# Fitting a minibinder to fructoselysine 6-phosphate deglycase

The target was the SIS domain of fructoselysine 6-phosphate deglycase from *Shigella flexneri*. Its binding site was a largely hydrophobic helical surface, bordered by loops and charged side chains.

Target sequence: IVEEMVKRDIDRIYFVACGSPLNAAQTAKHLADRFSDLQVYAISGWEFCDNTPYRLDDRCAVIGVSDYGKTEEVIKALELGRACGALTAAFTKRADSPITSAAEFSIDYQADCIWEIHLLLCYSVVLEMITRLAP

Starting minibinder, 72 residues: GFRPLKKKPDPYSPEMKEKILELAEFVAEENGFEIDYDDDDHLVELYADENADYVLVLYAEDDTIRAEVVKQ

The two are predicted to dock like this:
């Protein structure tokens, strides 16, 4: 998905989830803040839906994290992002789940240690983006 | 599980090596991760501890950094 983010000149990434994946996203935000101009946000699905960012547009990516792919507020956030032209992606353990229908891209993972995989996936996106946005 | 890297990464430029190490050390310090520097394969591995199921592998591809999550 990083190659597509570069093609679209993505400069704002919203990681949307409930619970522990938000902590992972906040940790990845620290890397982006320290080493780049990439704007990374960690926001709950309910807050994203209730207070949808005003500048949600085609320079944004919305990445929803839902282990079983059925978290309604995360799915709704992806739908809102898609309607505004944002790039949409899902991180999930279930490749055939509702969240994969709400997003353009999906990455499925198989892990029992939820926090570790969420953190490494968020880091992988941010690490690849920061070297490709700022030559 | 995760697939191993399909081929050995190219050697770093000095500038890219410095950048990769800087990023890897920040991530490791932030989380208390271990760093394993593999000079023979031109990559850096980051992981929580010796029993971790997943490793974050950093390496250079052309002028960009690749970051792959690999299952052990």
């Amino acid at each position: 998905i990083v190659e597509e983010m570069v093609k679209r000149d993505i400069d704002r990434i919203y990681f949307v989830a409930c619970g522990s994946p938000l902590n992972a996203a906040q940790t990845a935000k620290h890397l982006a803040d320290r080493f780049s101009d990439l704007q990374v946000y960690a926001i709950s699905g309910w807050e994203f839906c209730d207070n949808t960012p005003y500048r949600l547009d085609d320079r944004c990516a919305v990445i929803g994290v839902s282990d079983y792919g059925k978290t309604e507020e995360v799915i709704k956030a992806l739908e809102l992002g898609r309607a505004c032209g944002a790039l949409t992606a899902a991180f999930t353990k279930r490749a055939d789940s509702p969240i994969t229908s709400a997003a353009e891209f999906s990455i499925d993972y198989q892990a029992d240690c939820i926090w570790e995989i969420h953190l490494l996936l968020c880091y992988s996106v941010v690490l690849e983006m920061i070297t490709r946005l700022a030559p | 599980g995760f697939r191993p890297l399909k081929k050995k990464p190219d050697p770093y430029s000095p500038e890219m090596k410095e950048k990769i190490l800087e990023l890897a050390e920040f991530v490791a310090e932030e989380n208390g991760f271990e760093i394993d520097y593999d000079d023979d394969d031109h990559l850096v591995e980051l992981y929580a501890d010796e029993n971790a199921d997943y490793v974050l592998v950093l390496y250079a591809e052309d002028d960009t950094i690749r970051a792959e999550v690999v299952k052990q």

All structures and binding outcomes were computed predictions, and none was measured. Each mutant was made from, and compared with, the parent sequence, meaning the best design up to that point.

## Strand 4 and the binder's loops

The first mutant combined I65K and K71Q in strand 4. Binder I65 had rested against target T131 and formed a backbone hydrogen bond to it, while K71 only grazed target Q110. Following these edits, the target was predicted to be bound worse than by the parent sequence, which was retained. Q71 remained marginal, but K65 lost the hold on T131 and scarcely reached target E128 and R132. Trading a branched hydrocarbon for a flexible cation near an arginine probably loosened this edge.

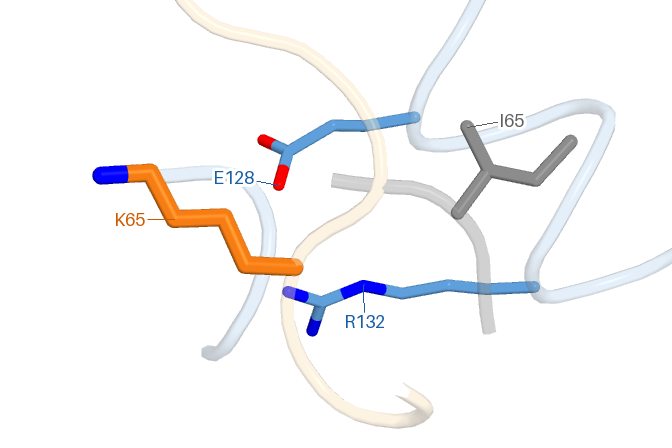
I65K near target E128 and R132, with the old binder laid onto the new pose, the old side chain gray, the new one orange and target residues blue. Dashes in these pictures mark polar contacts in a single prediction; the text goes by what most predictions agree on, which may be fewer bonds.

Next came D53E, T64Q and Q72N. Binder D53 had brushed target E116, T64 had lain against target R132, and Q72 had no lasting contact. With these edits engineered in, the target was expected to find the binder a tighter partner, and the mutant became the parent sequence. E53 packed against target A111 and D112 and hydrogen-bonded to the backbone of D112 and C113. Its extra methylene plausibly brought the carboxylate within reach of that loop, despite the acidic neighbors. Q64 still met R132 and N72 stayed free, though no edit was tested alone.

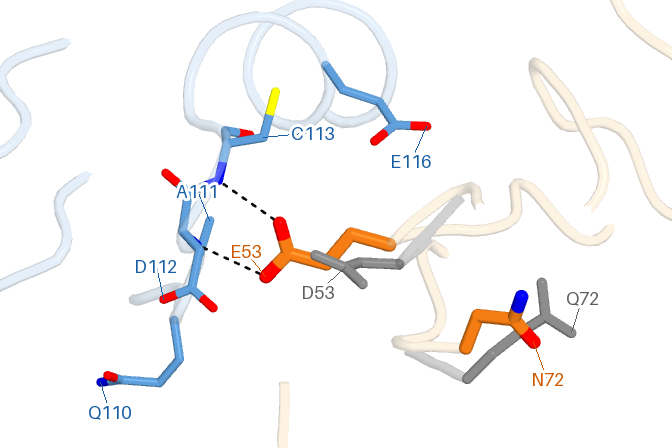
D53E and Q72N, with target Q110, A111, D112, C113 and E116.

## Helix 1 and the hydrophobic center

L23F and V27I in helix 1 were joined by the loop edit A48S. Binder L23 had touched target F35 and L127, V27 had touched target L31 and Y123, and A48 had skimmed target E116. Predicted affinity stood slightly improved over the parent sequence, and all three edits were carried forward. F23 kept the leucine's partners and also reached target I130 and T131, while I27 and S48 had the same partners as before. Somewhat larger nonpolar side chains may have filled the space against the target helices more completely.

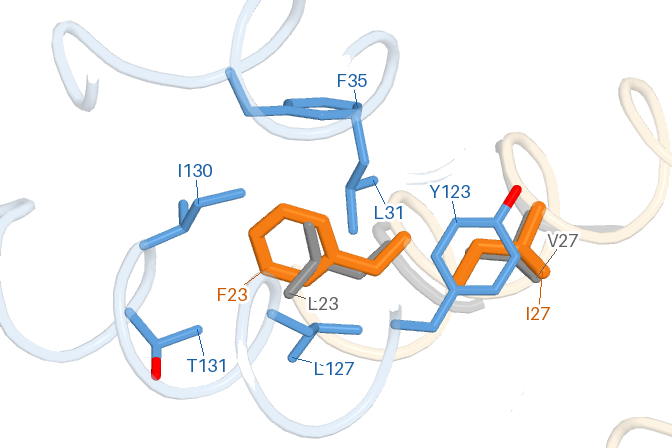
L23F and V27I among target L31, F35, Y123, L127, I130 and T131.

Another mutant carried F26I, Y54I and R66Y. Binder F26 had nestled among target H30, L31, R34 and F35. Y54 had packed against target A111 and I117 and hydrogen-bonded to the Q110 backbone, and R66 had formed a salt bridge with target E128. The computed verdict was a large loss, and the mutant was discarded. No reliable binding arrangement emerged. Removing two interface rings and an ion pair together was a likely cause, but their shares could not be separated.

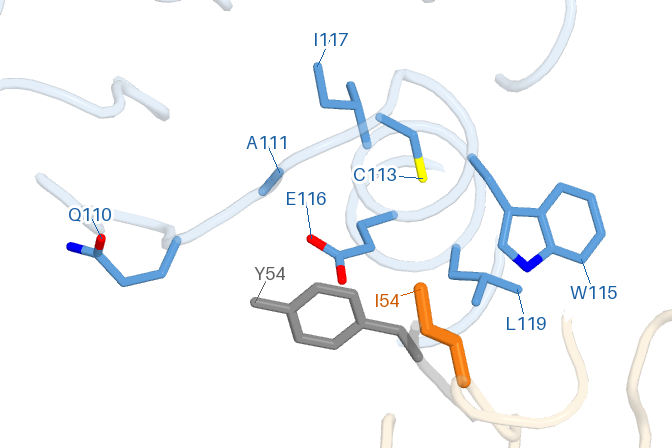
Y54I with nearby target residues, including Q110, A111, E116 and I117.

K19W and F33L altered a binder lysine that just reached target P135 and a loop phenylalanine that covered target L119 and L120. Under these edits, modelled affinity moved sharply downward, so neither was kept. W19 packed against target T131 and A134, but L33 made no stable contact, and binder E30 lost its hydrogen bond to target H30. Leucine may have been too short to replace the ring, with the new peripheral packing unable to compensate.

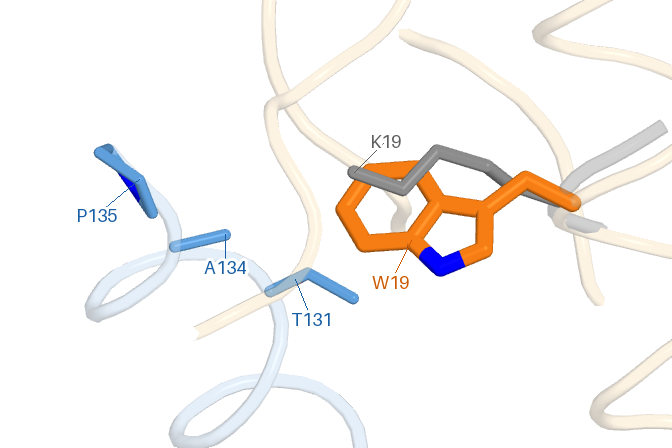
K19W beside target T131, A134 and P135.

F26D, L56W and V69W changed the binder ring beside target L31 and F35, a leucine on target S124, and a valine on target L120 and L121. Following these edits, predicted binding was far worse than that of the parent sequence, which stayed in place. The binder could not be positioned with confidence. Aspartate would be costly to bury among nonpolar groups, and two tryptophans may have crowded the gap between the binder's sheet and the target helix.

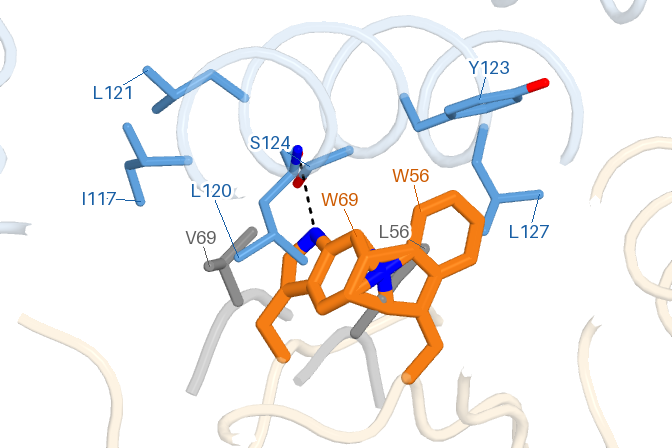
V69W and L56W facing target I117, L120, L121, Y123, S124 and L127.

I27R, E53H and V55I were then combined. Binder I27 had contacted target L31 and Y123, E53 had held the target loop around D112, and V55 had lightly touched target L120. Were these edits introduced, the target was expected to find the binder a much looser partner, and they were dropped. Without a dependable structure, the reason could only be inferred: arginine brought charge into a hydrophobic patch, while histidine may not have reproduced the glutamate's hydrogen bonds.

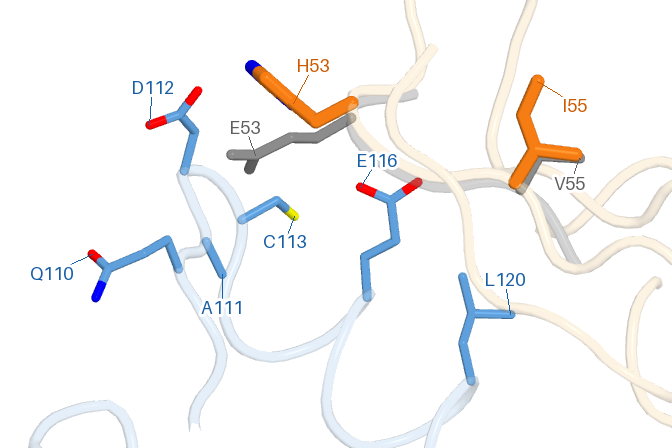
E53H and V55I, with target A111, D112, C113, E116 and L120.

I65Y and V69L both lay in strand 4. Binder I65 had leaned on target T131, with a backbone hydrogen bond to target R132, and V69 had sat on target L120 and L121. Predicted affinity was greatly diminished versus the parent sequence, and the pair was rejected. The modelled complex was too uncertain to reveal contacts. Both edits added bulk, which a strand lying close against a helix might have had little room to accept.

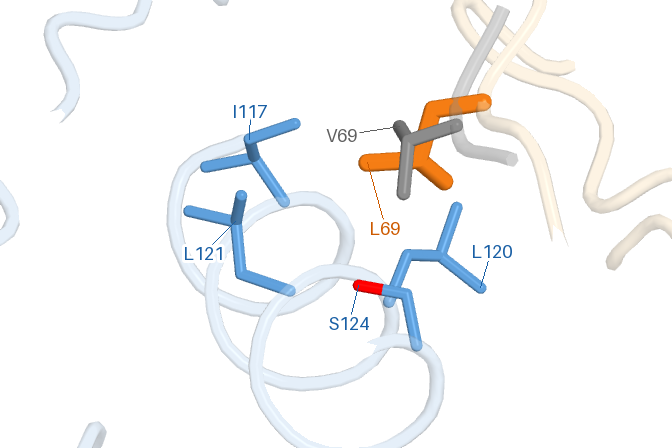
V69L opposite target I117, L120, L121 and S124.

I27V and N31F came together in helix 1. Binder I27 had packed against target L31 and Y123, and N31 had hydrogen-bonded to the same tyrosine. The verdict on predicted binding was a heavy loss, leaving the parent sequence unchanged. No convincing placement was found. Because valine had been tolerated at position 27 in the starting design, suspicion fell mainly on N31F, which replaced a hydrogen-bonding amide with a bulky ring.

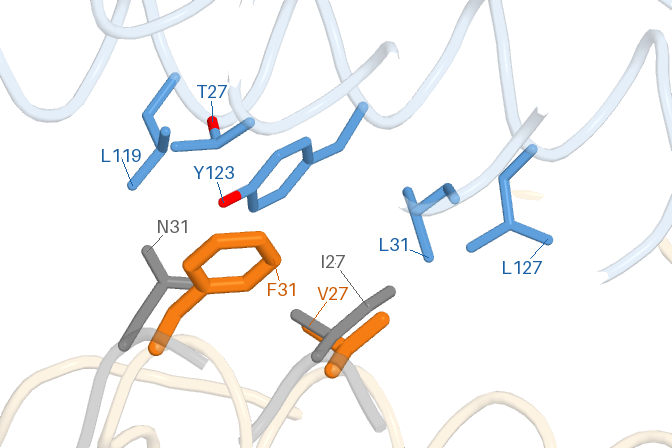
I27V and N31F near target T27, L31, L119, Y123 and L127.

## The target's D112 loop and the binder's periphery

N51D and E53K shared a binder loop. N51 had no persistent contact, whereas E53 had packed against target A111 and D112 and bonded to the backbone of D112 and C113. Under this pair, computed affinity moved downward, and the mutant was set aside. D51 stayed free, and K53 exchanged the glutamate's contacts for a salt bridge with target D112. Pairing opposite charges therefore did not guarantee a gain, although the cost could have come from N51D or from the combination.

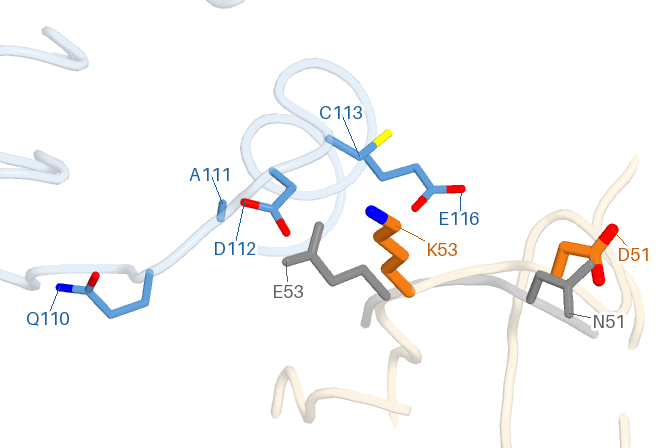
E53K and N51D beside target Q110, A111, D112, C113 and E116.

E53I and L58A replaced that same loop-binding glutamate and a strand 3 leucine resting on target L127. Following these edits, the target was predicted to be bound less well, so the parent sequence was kept. I53 only grazed target I114, and A58 had no regular partner. Isoleucine offered no side-chain hydrogen bonds, and alanine was probably too small to reach L127. Either might have contributed.

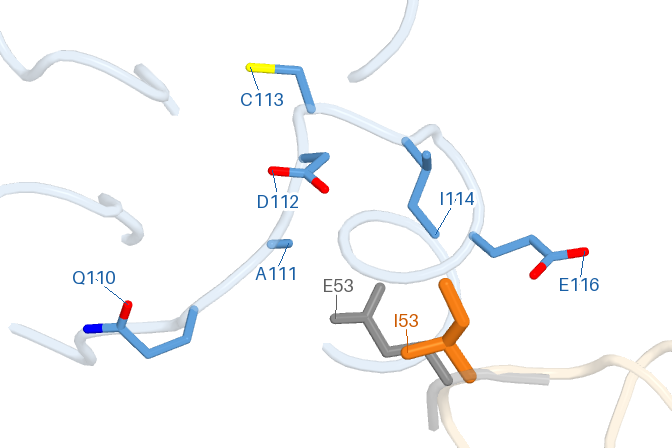
E53I near target A111, D112, C113 and I114.

P11K and D39E affected binder loop residues that made no sustained contact with the target. With these edits built in, the target was expected to find the binder an essentially unchanged partner, and they were not adopted. Neither new side chain engaged the target, which was consistent with both positions lying outside the interface.

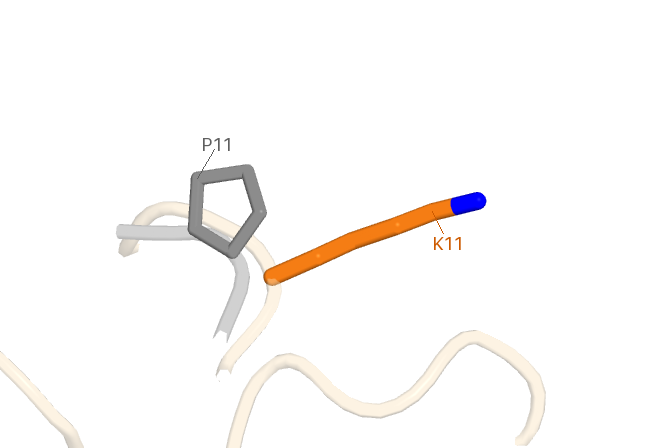
P11K, with no target residue close enough to be drawn.

## The patch around target L127 and the flanking loop

F23V, E53L and L56V spanned the site. Binder F23 had covered target F35, L127, I130 and T131, E53 had gripped the target's D112 loop, and L56 had touched target S124. Modelled affinity stood far below that of the parent sequence, and the mutant was abandoned. It gave no trustworthy complex. The two valines probably left gaps in the packing, while leucine could not supply the carboxylate's hydrogen bonds.

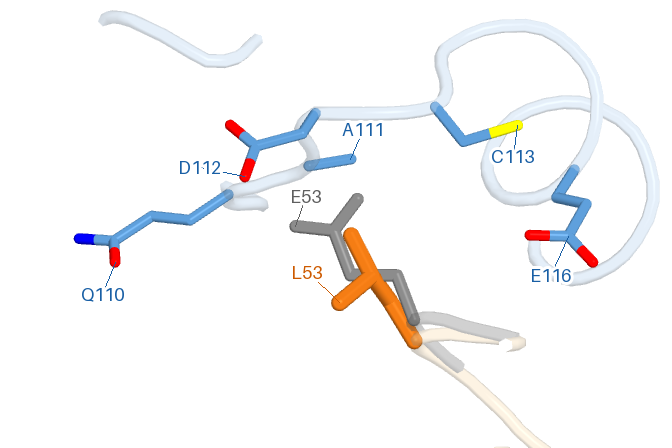
E53L beside target Q110, A111, D112, C113 and E116.

F23W, I27L and I65W changed the binder ring between target F35 and T131, the isoleucine on target L31 and Y123, and the isoleucine on target T131. The predicted verdict was a loss, so the edits went no further. All three positions kept their partners, with W23 adding target A134 and L27 adding target L127. Elsewhere, binder F33 left target L119, and the hydrogen bonds from binder E30 to target H30 and from binder A67 to target S124 disappeared. The larger rings may have shifted the binder enough to spoil its wider fit.

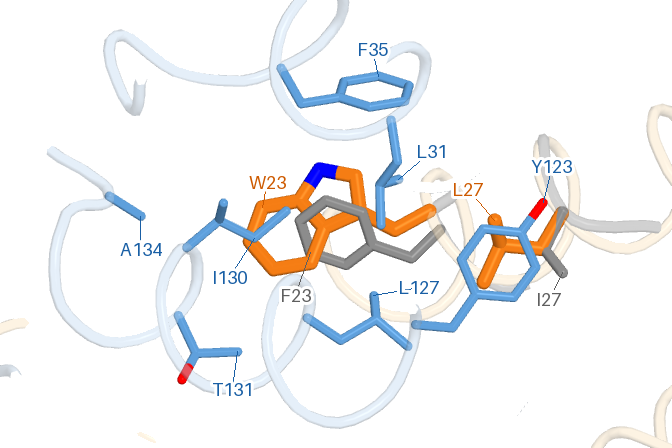
F23W and I27L among target L31, F35, Y123, L127, I130, T131 and A134.

E53K returned with M16Q and D41N. Of the three binder residues replaced, only E53 had steadily touched the target, along A111 to C113. Under these edits, predicted affinity hardly moved, and the parent sequence remained. K53 again formed a salt bridge with target D112, while Q16 and N41 stayed unengaged. Binder K19 also gained hydrogen bonds to the backbone of target A134 and P135. Lysine at position 53 thus appeared tolerable in some contexts, with the outcome depending on the accompanying edits.

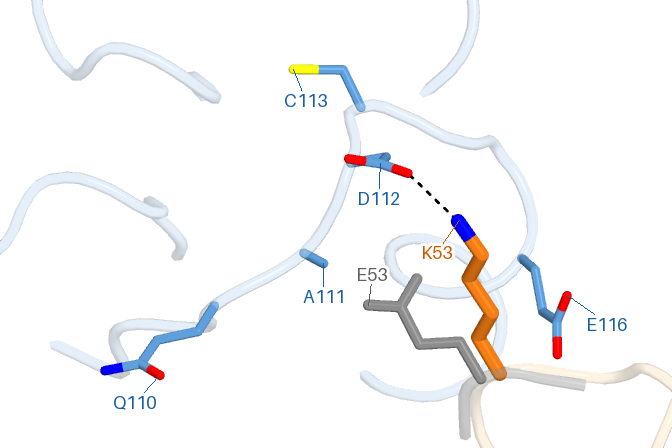
E53K with target Q110, A111, D112, C113 and E116.

E22L, F23Y and L58E converged on one patch. Binder E22 had lain against target F35, L58 against target L127, and F23 against both. Following these edits, the target was expected to be bound far more weakly, and none was retained. The binder's position was left unresolved. A carboxylate at position 58 and a hydroxyl at position 23 may both have been poorly suited to this nonpolar surface.

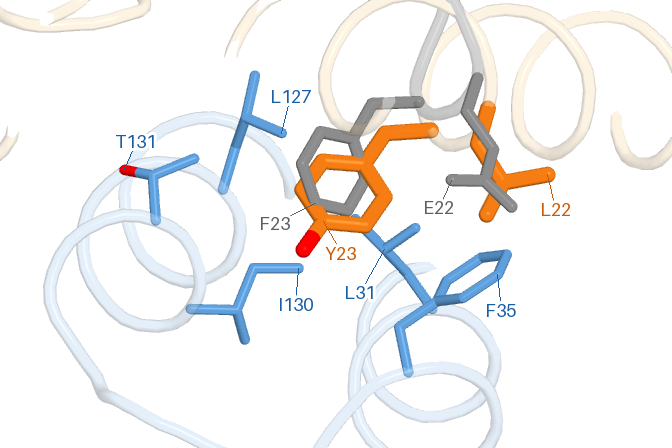
F23Y and E22L near target L31, F35, L127, I130 and T131.

F26Y, I27W and A67K were tested together. Binder F26 had contacted target H30, L31, R34 and F35, and I27 had met target L31 and Y123. Binder A67 had fitted against target S124 and L127, making backbone hydrogen bonds to S124 and E128. With these edits in place, the target was predicted to find the binder a far looser partner, and the mutant was rejected. No credible arrangement was obtained. Lysine probably could not fit where alanine had allowed such a close approach, and tryptophan may have added crowding.

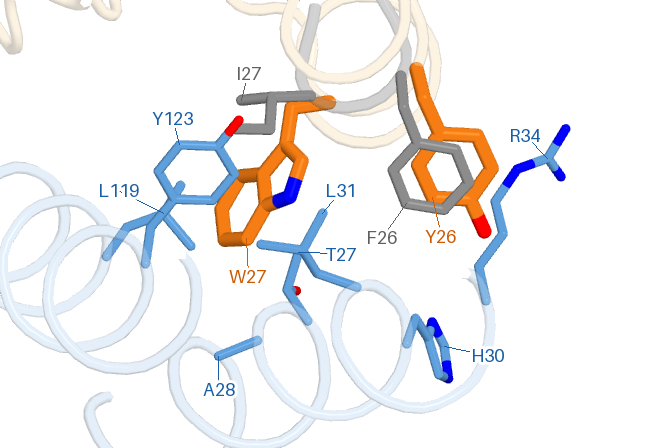
I27W and F26Y among target T27, H30, L31, R34, L119 and Y123.

## The rim and the binder's outer loops

K19R was paired with Y37D. Binder K19 had made only glancing contact with target P135, and Y37 had no steady partner on the target. Computed affinity was improved over the parent sequence, and this mutant took its place. R19 hydrogen-bonded to the backbone of target A134, while D37 remained unengaged. Arginine's long reach and multiple hydrogen-bond donors plausibly suited an exposed backbone carbonyl, although an indirect effect of Y37D could not be excluded.

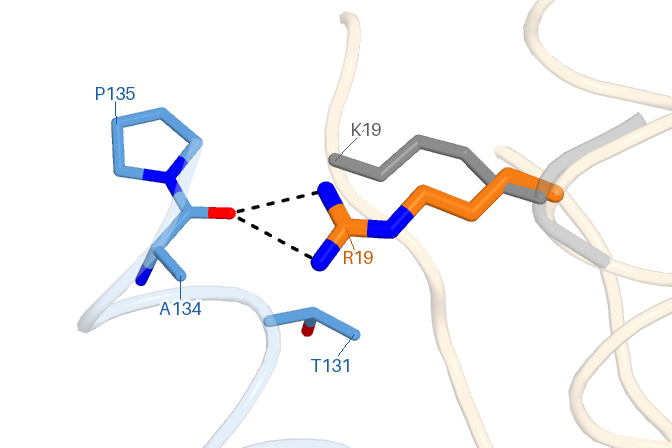
K19R beside target T131, A134 and P135.

D40E and L43A changed two binder loop residues without lasting target contacts. The verdict on predicted affinity was roughly neutral, and the parent sequence was kept. Neither replacement engaged the target. Binder R19 gained a hydrogen bond to the backbone of target P135, while binder E30 lost its bond to target H30 and L56 left target S124. These shifts apparently had little net effect.

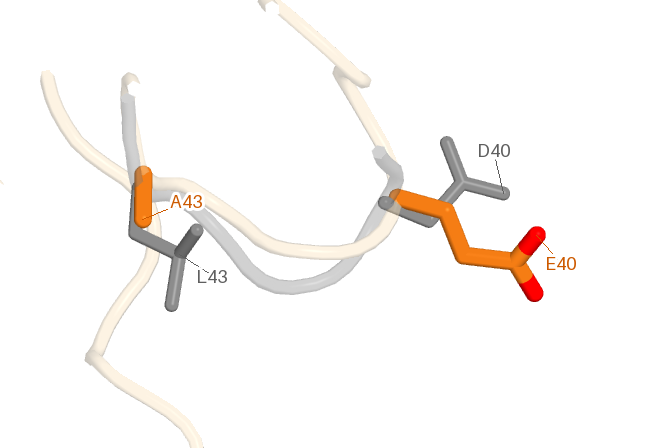
D40E and L43A, with no target residue near enough to be drawn.

## The interface as a whole

The best design carried K19R, L23F, V27I, Y37D, A48S, D53E, T64Q and Q72N. It was predicted to bind far better than the starting design, with moderate confidence in the modelled interface.

Final sequence: GFRPLKKKPDPYSPEMKERILEFAEFIAEENGFEIDDDDDDHLVELYSDENAEYVLVLYAEDDQIRAEVVKN

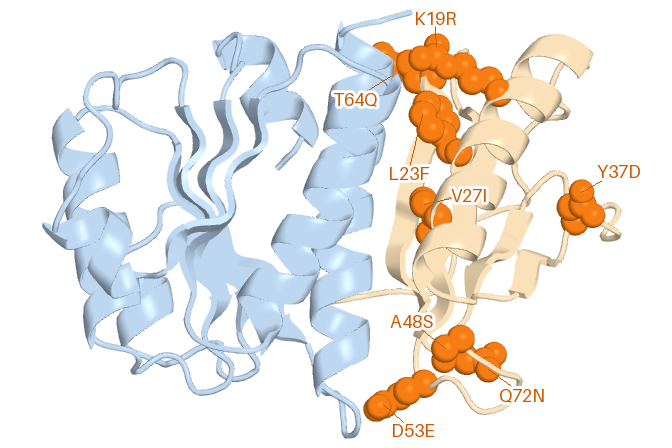
The whole final complex, with the target pale blue, the binder pale orange and side chains that differ from the start as orange spheres.

The predictions favored a closely fitted hydrophobic center, although edits always came in groups and individual preferences remained inferences. On the binder, this meant phenylalanines at positions 23, 26 and 33 and aliphatic side chains at 27, 56, 58, 65 and 69, set against the surface around target L31, F35, L120 and L127. A small residue at binder position 67 appeared to let the strand approach closely enough for backbone hydrogen bonds. Binder F2, never edited, also covered target I107, Y109, I117 and L121 in the final model.

Around that center, the predictions favored hydrogen-bonding side chains with sufficient reach. Binder R19, E53 and Y54 engaged the target backbone, while binder E30, N31 and S48 met target H30, Y123 and E116, respectively. Mutants generally fared worse when they put charge into the hydrophobic center, shrank its packing residues, replaced binder N31 with a ring, or crowded the contacting strands with bulky side chains.